Engineer: The target is a bacterial DUF488 family protein, and the site spans several loops and nearby helices.

Its sequence is: MRIKRAYDPASPSDGYRILIDRLWPRGITKENLQADNWLKEVAPSTGLRKEFHSEKIDWQSFRKKYEAELQGPSAAAFEELKKLVKQHATVTLLFASKSEEQNHALILQKLLKG

The starting antibody Fv is: VH: QVQLQESGPGLVKPSETLSLTCTVSGFIDGMLYWHWVRQAPGKGLEWLGVIGYDGETEYNTPFTSRLTISVDTSKNQFSLKLSSVTAADTAVYYCAREYQGTYDHWGQGTLVTVSS VL: EIVLTQSPDFQSVTPKEKVTITCRASQSVRNLLHWYQQKPDQSPKLLIKHATTLNSGIPSRFSGSGSGTDFTLTINSLEAEDAATYYCQQLGPGLDTFGQGTKLEIK

Structure prediction before any mutation:
Amino acid sequence: MRIKRAYDPASPSDGYRILIDRLWPRGITKENLQADNWLKEVAPSTGLRKEFHSEKIDWQSFRKKYEAELQGPSAAAFEELKKLVKQHATVTLLFASKSEEQNHALILQKLLKG
Amino acid sequence: QVQLQESGPGLVKPSETLSLTCTVSGFIDGMLYWHWVRQAPGKGLEWLGVIGYDGETEYNTPFTSRLTISVDTSKNQFSLKLSSVTAADTAVYYCAREYQGTYDHWGQGTLVTVSS
Amino acid sequence: EIVLTQSPDFQSVTPKEKVTITCRASQSVRNLLHWYQQKPDQSPKLLIKHATTLNSGIPSRFSGSGSGTDFTLTINSLEAEDAATYYCQQLGPGLDTFGQGTKLEIK
């Protein structure tokens, strides 16, 4: 399973493309994004993102809280993501964040690997 | 039919805070983004910043220390605050809606004059 | 940061002529380049979206071309009502930017 910025060009090697952000990536059309699915409910809650972006919590605390959301309020969306990953040979998770080291796609990728 | 309307004081004193509100008729969701753009008299368009439905913002570099954009989804409003204004901040201020990468609707614009 | 440079800054034109306005981006914006028309005391009006797509309700005498860094807005038979200032805009994952504008006046 792969992760890719929504702004990078789509490739046939991406397989099934899933947008995992709560908000639509700014400036891009549906035609250019080519997402096969938009699972916005699997994204971190608005409150949790605001805590991290306002520096009230660090990345490690964000990760723990996000993982807890995936076992609670976001559990149904996370189960749907797991089903889609099993149904397709290749899945690429799409995200808009500029940070390649501190984004929720990495958390999901790690959890789905195993 | 989508309409955007800017409101706020047309006159602001130097060193004070410019405060504007854009009221949106219509639905606000995660596919929409809301912009502030200004135009000084006789000058070109200058982008100020953007806000999404969840309150995430991005500001043009010169304004990062003075600009705050906020959204109140319960009132279908988003707002601009620009602190420590000078005469250089005199401009027509526009709000605009972004849908799939274009500004498909603009407000009428409101002139804000910074003067004693 | 992406800088958009328009050419010319100003042009005095005769009705029925073909007018070409260019926009050059400091780095590739793919097709995420848009054109606006602004008449005095009015809000900007979207003409061309995504470099080449005519916006709804815009006369067919307007067209856009280009991709990457070099873009062109063409008015194939200028009408008096086309006297205005024209702006290109890029909108991507980062900061939005506008070109400095091109003012068209009728001779």
């Amino acid at each position: 399973m792969r992760i890719k910025r929504a702004y990078d060009p789509a490739s046939p090697s991406d397989g099934y493309r899933i947008l995992i952000d709560r908000l639509w990536p700014r400036g891009i059309t549906k035609e250019n994004l080519q997402a096969d699915n938009w699972l916005k409910e699997v994204a971190p809650s608005t409150g949790l993102r605001k805590e991290f972006h306002s520096e009230k919590i660090d990345w490690q605390s964000f990760r723990k809280k996000y993982e807890a959301e995936l076992q609670g309020p976001s559990a149904a969306a996370f189960e749907e993501l797991k089903k889609l990953v099993k149904q397709h040979a290749t899945v690429t998770l799409l995200f808009a964040s500029k940070s390649e080291e501190q984004n929720h796609a990495l958390i999901l990728q790690k959890l789905l690997k195993g | 039919q989508v309409q955007l309307q800017e409101s706020g004081p047309g006159l602001v004193k130097p060193s004070e805070t410019l405060s504007l509100t854009c009221t949106v008729s219509g639905f606000i969701d995660g596919m929409l983004y809301w912009h502030w753009v200004r135009q000084a008299p006789g000058k070109g368009l200058e982008w100020l910043g953007v806000i999404g439905y969840d309150g995430e913002t991005e500001y043009n570099t010169p304004f990062t220390s003075r600009l705050t954009i906020s959204v109140d989804t319960s009132k279908n409003q988003f707002s601009l605050k620009l602190s420590s204004v000078t005469a250089a901040d005199t401009a027509v201020y526009y709000c605009a809606r972004e849908y799939q990468g274009t500004y498909d609707h603009w407000g009428q614009g409101t002139l804000v004059t910074v003067s004693s | 940061e992406i800088v958009l440079t328009q050419s010319p800054d100003f042009q005095s034109v005769t009705p029925k002529e073909k007018v070409t306005i260019t926009c050059r981006a400091s780095q590739s914006v793919r097709n995420l380049l848009h054109w606006y028309q602004q008449k005095p005391d009015q809000s900007p009006k979207l003409l061309i979206k995504h470099a080449t797509t005519l916006n709804s309700g815009i006369p067919s005498r307007f067209s856009g071309s280009g991709s990457g860094t070099d873009f062109t807005l063409t008015i194939n038979s200028l009408e008096a009502e086309d006297a205005a200032t024209y702006y290109c805009q890029q909108l991507g994952p980062g900061l939005d930017t506008f070109g400095q504008g091109t003012k068209l006046e009728i001779k």

Analyst: Everything I say about binding comes from computed structures and outcomes, not measurements. Numbering runs sequentially along each chain. Binder residues carry VH or VL, and the rest are the target's. Each mutant is compared with the template, the best design so far.

Engineer: Take VH Gly30Arg, VH Tyr33His and VL Asn31Asp. Both original VH residues hydrogen-bond to Trp24's backbone, the tyrosine rests against Trp24 and Arg26, and the asparagine grazes Asn32. How does binding change?

Analyst: Predicted binding erodes, so the template stays. No reliable pose emerges. Disturbing the bonds to Trp24 may matter, but the substitutions' effects can't be separated.

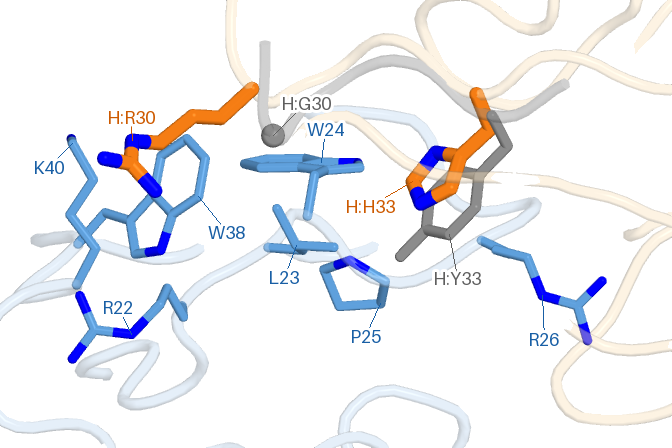
VH Gly30Arg and VH Tyr33His near Trp24 and Arg26, with old side chains gray, new ones orange and target residues blue. These views use one predicted model apiece and draw its polar contacts as dashes; the description keeps to bonds found in a majority of the models.

Engineer: Do VH Tyr33Ile and VL Pro93Arg improve, impair or maintain binding? They replace that same tyrosine and a proline lying against Tyr7.

Analyst: They likely impair it, and the pose is uncertain. Isoleucine lacks tyrosine's ring and hydrogen-bonding hydroxyl, though the arginine could also be responsible.

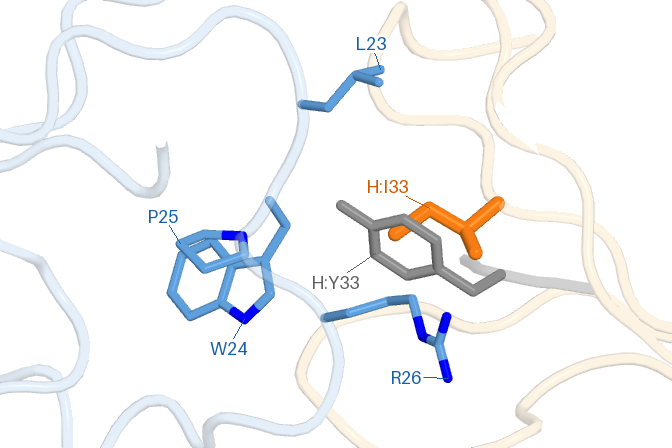
VH Tyr33Ile beside Trp24 and Arg26.

Engineer: VH Asp54 touches Leu23 and forms a salt bridge with Arg49. Would you expect VH Asp54Phe to destabilise the complex?

Analyst: Yes, it is likely destabilised. The new contacts are unclear, but phenylalanine cannot pair with Arg49's positive charge, which plausibly explains the loss.

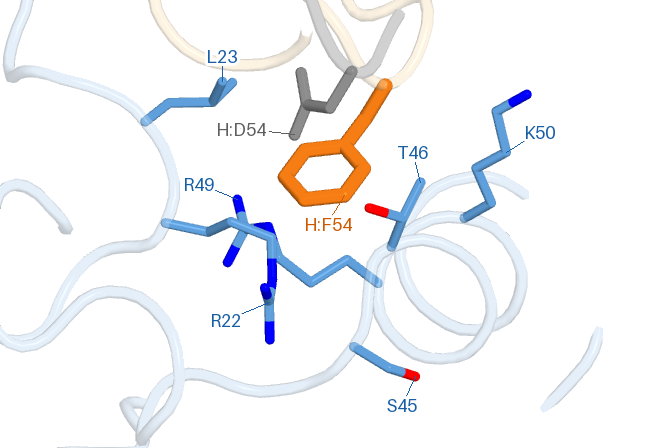
VH Asp54Phe near Leu23 and Arg49.

Engineer: VH Gly101 just brushes Gly27 and Ile28. What does VH Gly101Lys do?

Analyst: It greatly weakens predicted binding. Without a dependable pose, I can only infer that a long, charged side chain fits poorly beside this target loop.

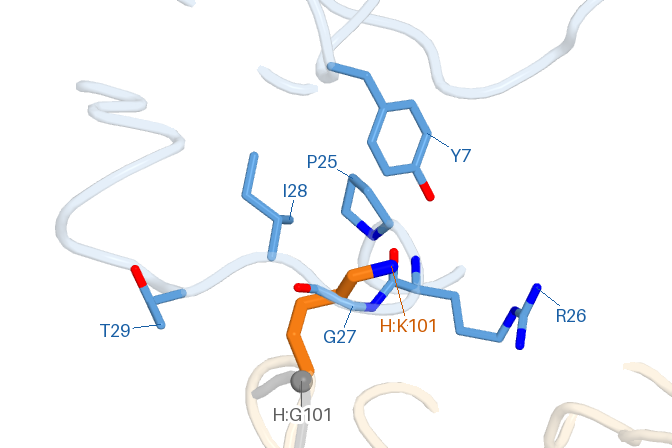
VH Gly101Lys laid onto the template's pose, near Gly27 and Ile28.

Engineer: VL Leu32 lightly touches Gly27 and Asn32. Tell me if VL Leu32Phe compromises binding.

Analyst: It doesn't; predicted binding strengthens, and this becomes the template. The ring keeps those light contacts and grazes Tyr7, while VH Gln100 now meets Lys30 and hydrogen-bonds to its backbone. The larger side chain may help seat the whole interface.

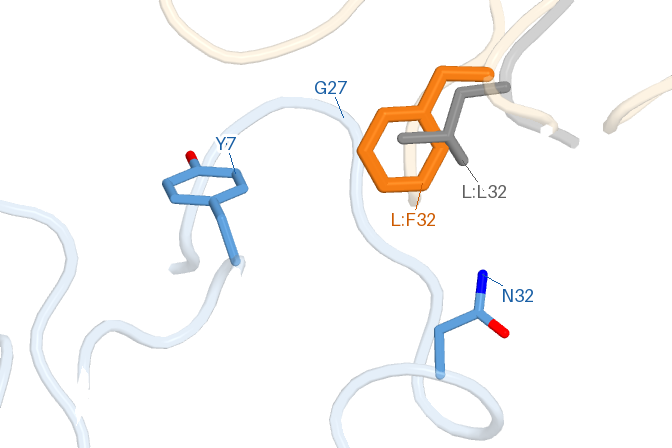
VL Leu32Phe among Tyr7, Gly27 and Asn32.

Engineer: How does VH Gly101Ser, replacing the glycine beside Gly27 and Ile28, compare with this template?

Analyst: It probably matches it, and glycine stays. Serine hydrogen-bonds to both residues' backbones, but VH Glu98 loses its bond to Gly27 and VL Arg30 its bond to Tyr7. Gains and losses may cancel.

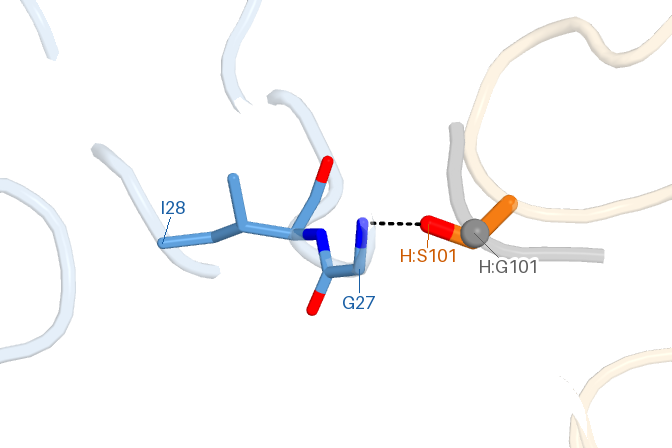
VH Gly101Ser beside Gly27 and Ile28.

Engineer: Explain how VH Gly30Asn, VH Tyr53Val and VL Asp96Glu change binding. The glycine bonds backbone to backbone with Trp24, the tyrosine skims Leu23, and the aspartate pairs with Arg26.

Analyst: They boost predicted binding greatly, and all three enter the template. The asparagine keeps the Trp24 bond, adds one to Arg22's backbone, and nestles against Leu23, Trp38 and Lys40. The other two retain their predecessors' contacts. That suggests the asparagine fills unused space, though no mutant isolates it.

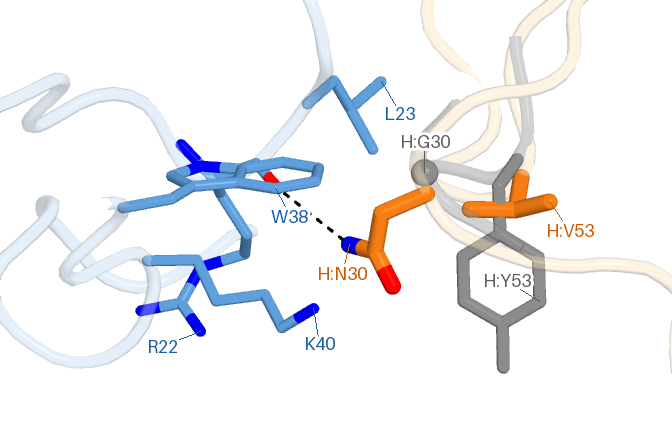
VH Gly30Asn and VH Tyr53Val near Arg22, Leu23, Trp38 and Lys40.

Engineer: VH Val50 rests against Arg26. Does VH Val50Glu improve, impair or maintain binding?

Analyst: It likely maintains it, so valine stays. Glutamate adds a salt bridge to Arg26, but VH Glu58 loses its own, among other shifts. The arginine may simply be exchanging partners.

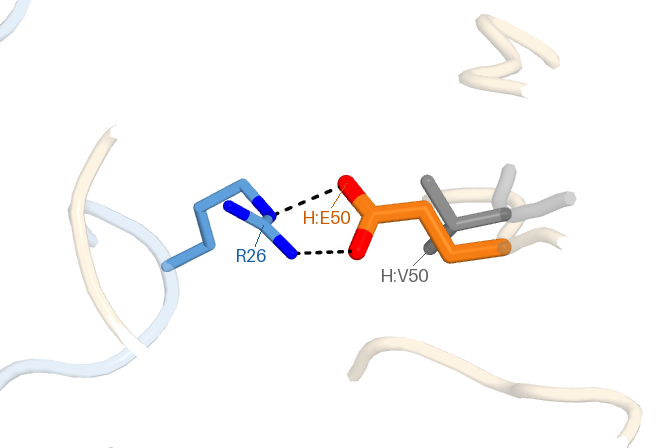
VH Val50Glu beside Arg26.

Engineer: Would VL Phe32Met, VL Leu91Val and VL Pro93Phe destabilise the complex? In the template, the phenylalanine and proline lie against Tyr7, and the leucine grazes Gly27.

Analyst: No, stability likely stays the same, as does the template. Methionine contacts Tyr7 and Ile28, and valine settles against Gly27, while the new phenylalanine finds no lasting partner. Packing seems redistributed without net gain.

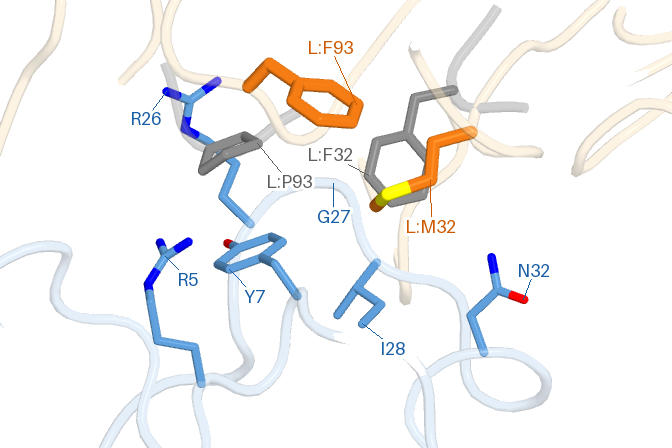
VL Phe32Met and VL Pro93Phe near Tyr7 and Ile28.

Engineer: What do VH Asp54Phe and VH Glu98Ser do together? The aspartate now touches Leu23 and Thr46, pairs with Arg49, and hydrogen-bonds through its backbone to Lys50. The glutamate bonds to Gly27's backbone.

Analyst: They sharply weaken modelled binding. Phenylalanine lies against Arg22, Leu23 and Thr46, and serine makes no steady contact. Nonpolar packing apparently cannot replace the lost polar links, though each substitution's share is unknown.

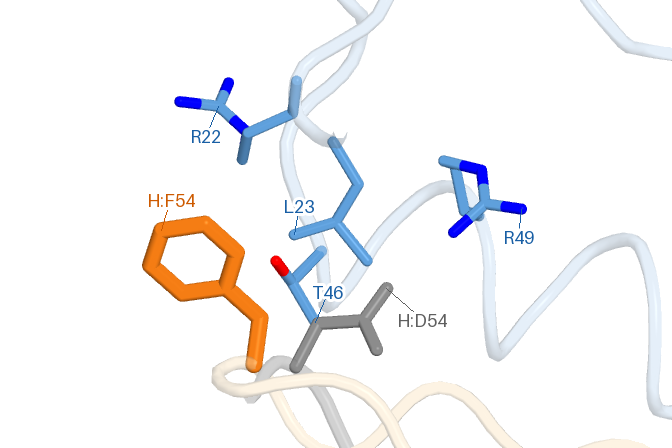
VH Asp54Phe among Arg22, Leu23, Thr46 and Arg49.

Engineer: VH Glu56 pairs with Arg49 and hydrogen-bonds to His53. Does VH Glu56Asp compromise binding?

Analyst: No, predicted binding is intact, and the template is unchanged. The shorter acid still reaches Arg49 but loses His53, suggesting that bond is dispensable.

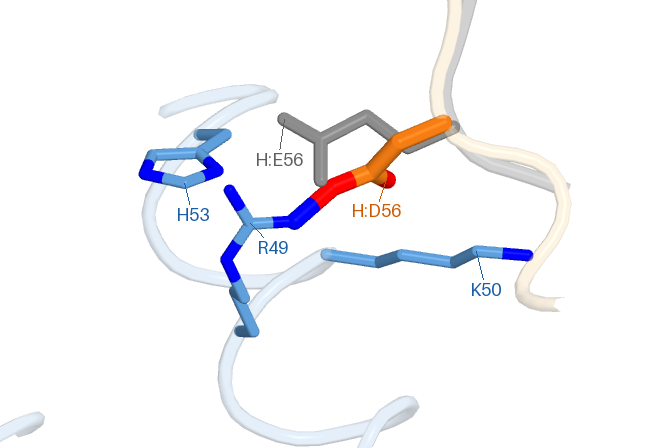
VH Glu56Asp near Arg49 and His53.

Engineer: Evaluate VH Gly101Asn against the template, where the glycine only brushes Gly27.

Analyst: It probably underperforms by a wide margin. Asparagine merely skims Gly27 and Thr29, and VL Arg30 loses its bond to Tyr7's backbone. Those contacts hardly explain so large a drop; glycine's small size or backbone flexibility may matter.

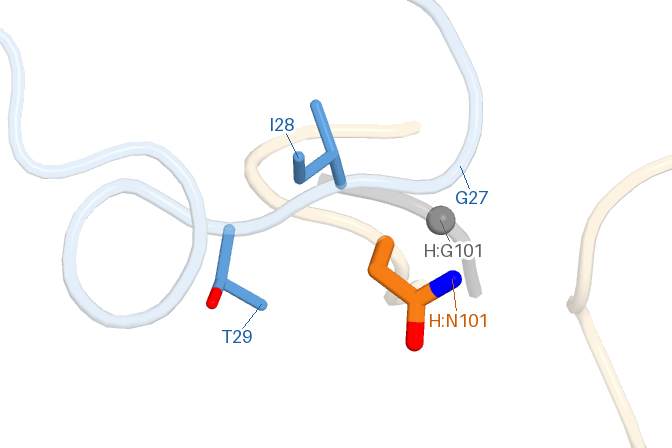
VH Gly101Asn beside Gly27, Ile28 and Thr29.

Engineer: And how does VH Gly101Ser, at that same spot beside Gly27, change binding on the present template?

Analyst: It erodes predicted binding. Serine presses against Gly27 and Ile28 without its earlier hydrogen bonds, and VH Asp54 loses touch with Thr46. Perhaps even a small side chain here carries a cost unless such bonds repay it.

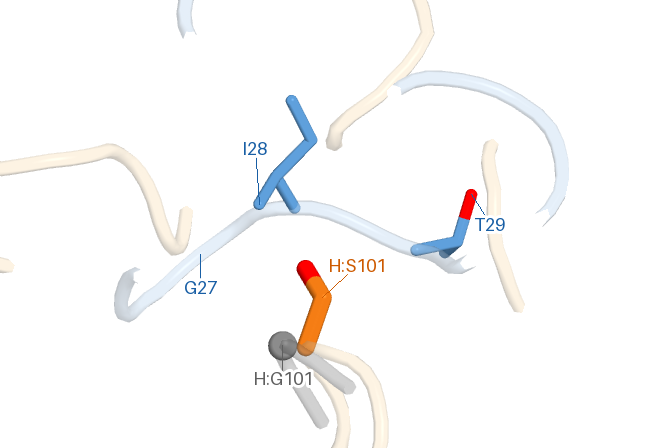
VH Gly101Ser beside Gly27, Ile28 and Thr29.

Engineer: Do VL Phe32Ile, VL Pro93Glu and VL Gly94Arg improve, impair or maintain binding? The phenylalanine and proline contact Tyr7, and the glycine's backbone bonds to Arg26.

Analyst: They likely maintain it, and none is kept. Glutamate pairs with Arg5 and touches Tyr7 and Lys98, but isoleucine only grazes Gly27. Arginine keeps the backbone bond while bringing positive charge near Lys98. Repulsion and lost packing may offset the new salt bridge.

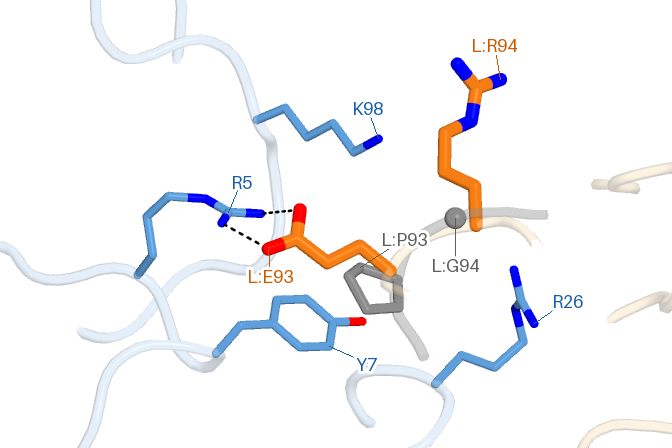
VL Pro93Glu and VL Gly94Arg near Arg5, Tyr7, Arg26 and Lys98.

Engineer: Would VL Pro93Leu with VL Glu96Asp destabilise the complex? The proline rests on Tyr7, and the glutamate pairs with Arg26.

Analyst: No, it is likely stabilised, and both substitutions are kept. The restored aspartate still pairs with Arg26, while leucine has no persistent target contact. The contacts don't explain the gain, and neither substitution can take sole credit.

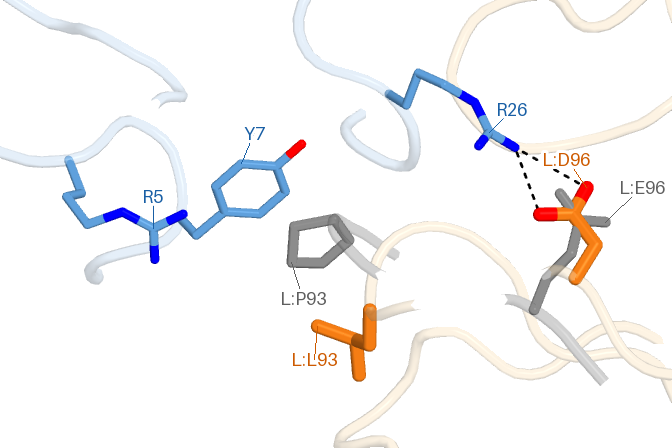
VL Pro93Leu and VL Glu96Asp near Arg5, Tyr7 and Arg26.

Engineer: Which design is best overall?

Analyst: That last mutant, which has a confidently modelled interface and is predicted to bind far better than the start. It carries VH Gly30Asn, VH Tyr53Val, VL Leu32Phe and VL Pro93Leu.

Its sequence is: VH: QVQLQESGPGLVKPSETLSLTCTVSGFIDNMLYWHWVRQAPGKGLEWLGVIGVDGETEYNTPFTSRLTISVDTSKNQFSLKLSSVTAADTAVYYCAREYQGTYDHWGQGTLVTVSS VL: EIVLTQSPDFQSVTPKEKVTITCRASQSVRNFLHWYQQKPDQSPKLLIKHATTLNSGIPSRFSGSGSGTDFTLTINSLEAEDAATYYCQQLGLGLDTFGQGTKLEIK

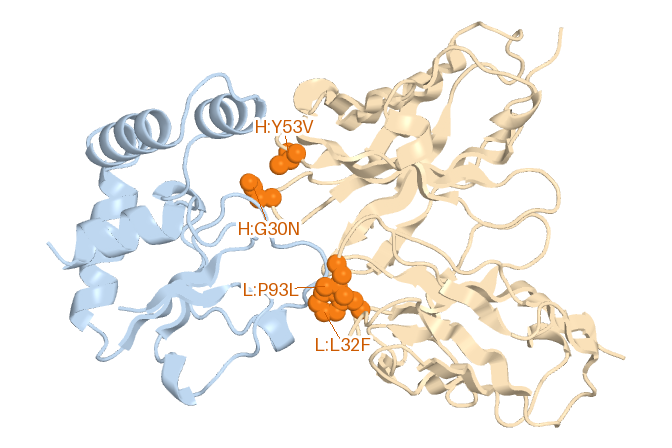
The final complex, with the target pale blue, the binder pale orange and side chains that differ from the start as orange spheres.

Engineer: So what does this target want from a binder?

Analyst: The predictions favor acids facing its arginines: VH Glu58, VH Glu98 and VL Asp96 around Arg26, and VH Asp54 plus either acid at VH 56 beside Arg49. They also favor side chains that both pack and hydrogen-bond to the target's backbone: VH Asn30 to Arg22, VH Tyr33 to Trp24, and VH Gln100 to Lys30. Nonpolar contact comes from VH Met31 against Trp24 and Trp38, and VL Phe32 against Tyr7 and Ile28.

They favor keeping glycine at VH 101, where serine at best breaks even and lysine and asparagine cost heavily. They disfavor phenylalanine at VH 54 and, less certainly, replacing VH Tyr33, which changes only alongside other substitutions. Another acid at VH 50 brings no expected benefit, so a new contact should be weighed against those it displaces.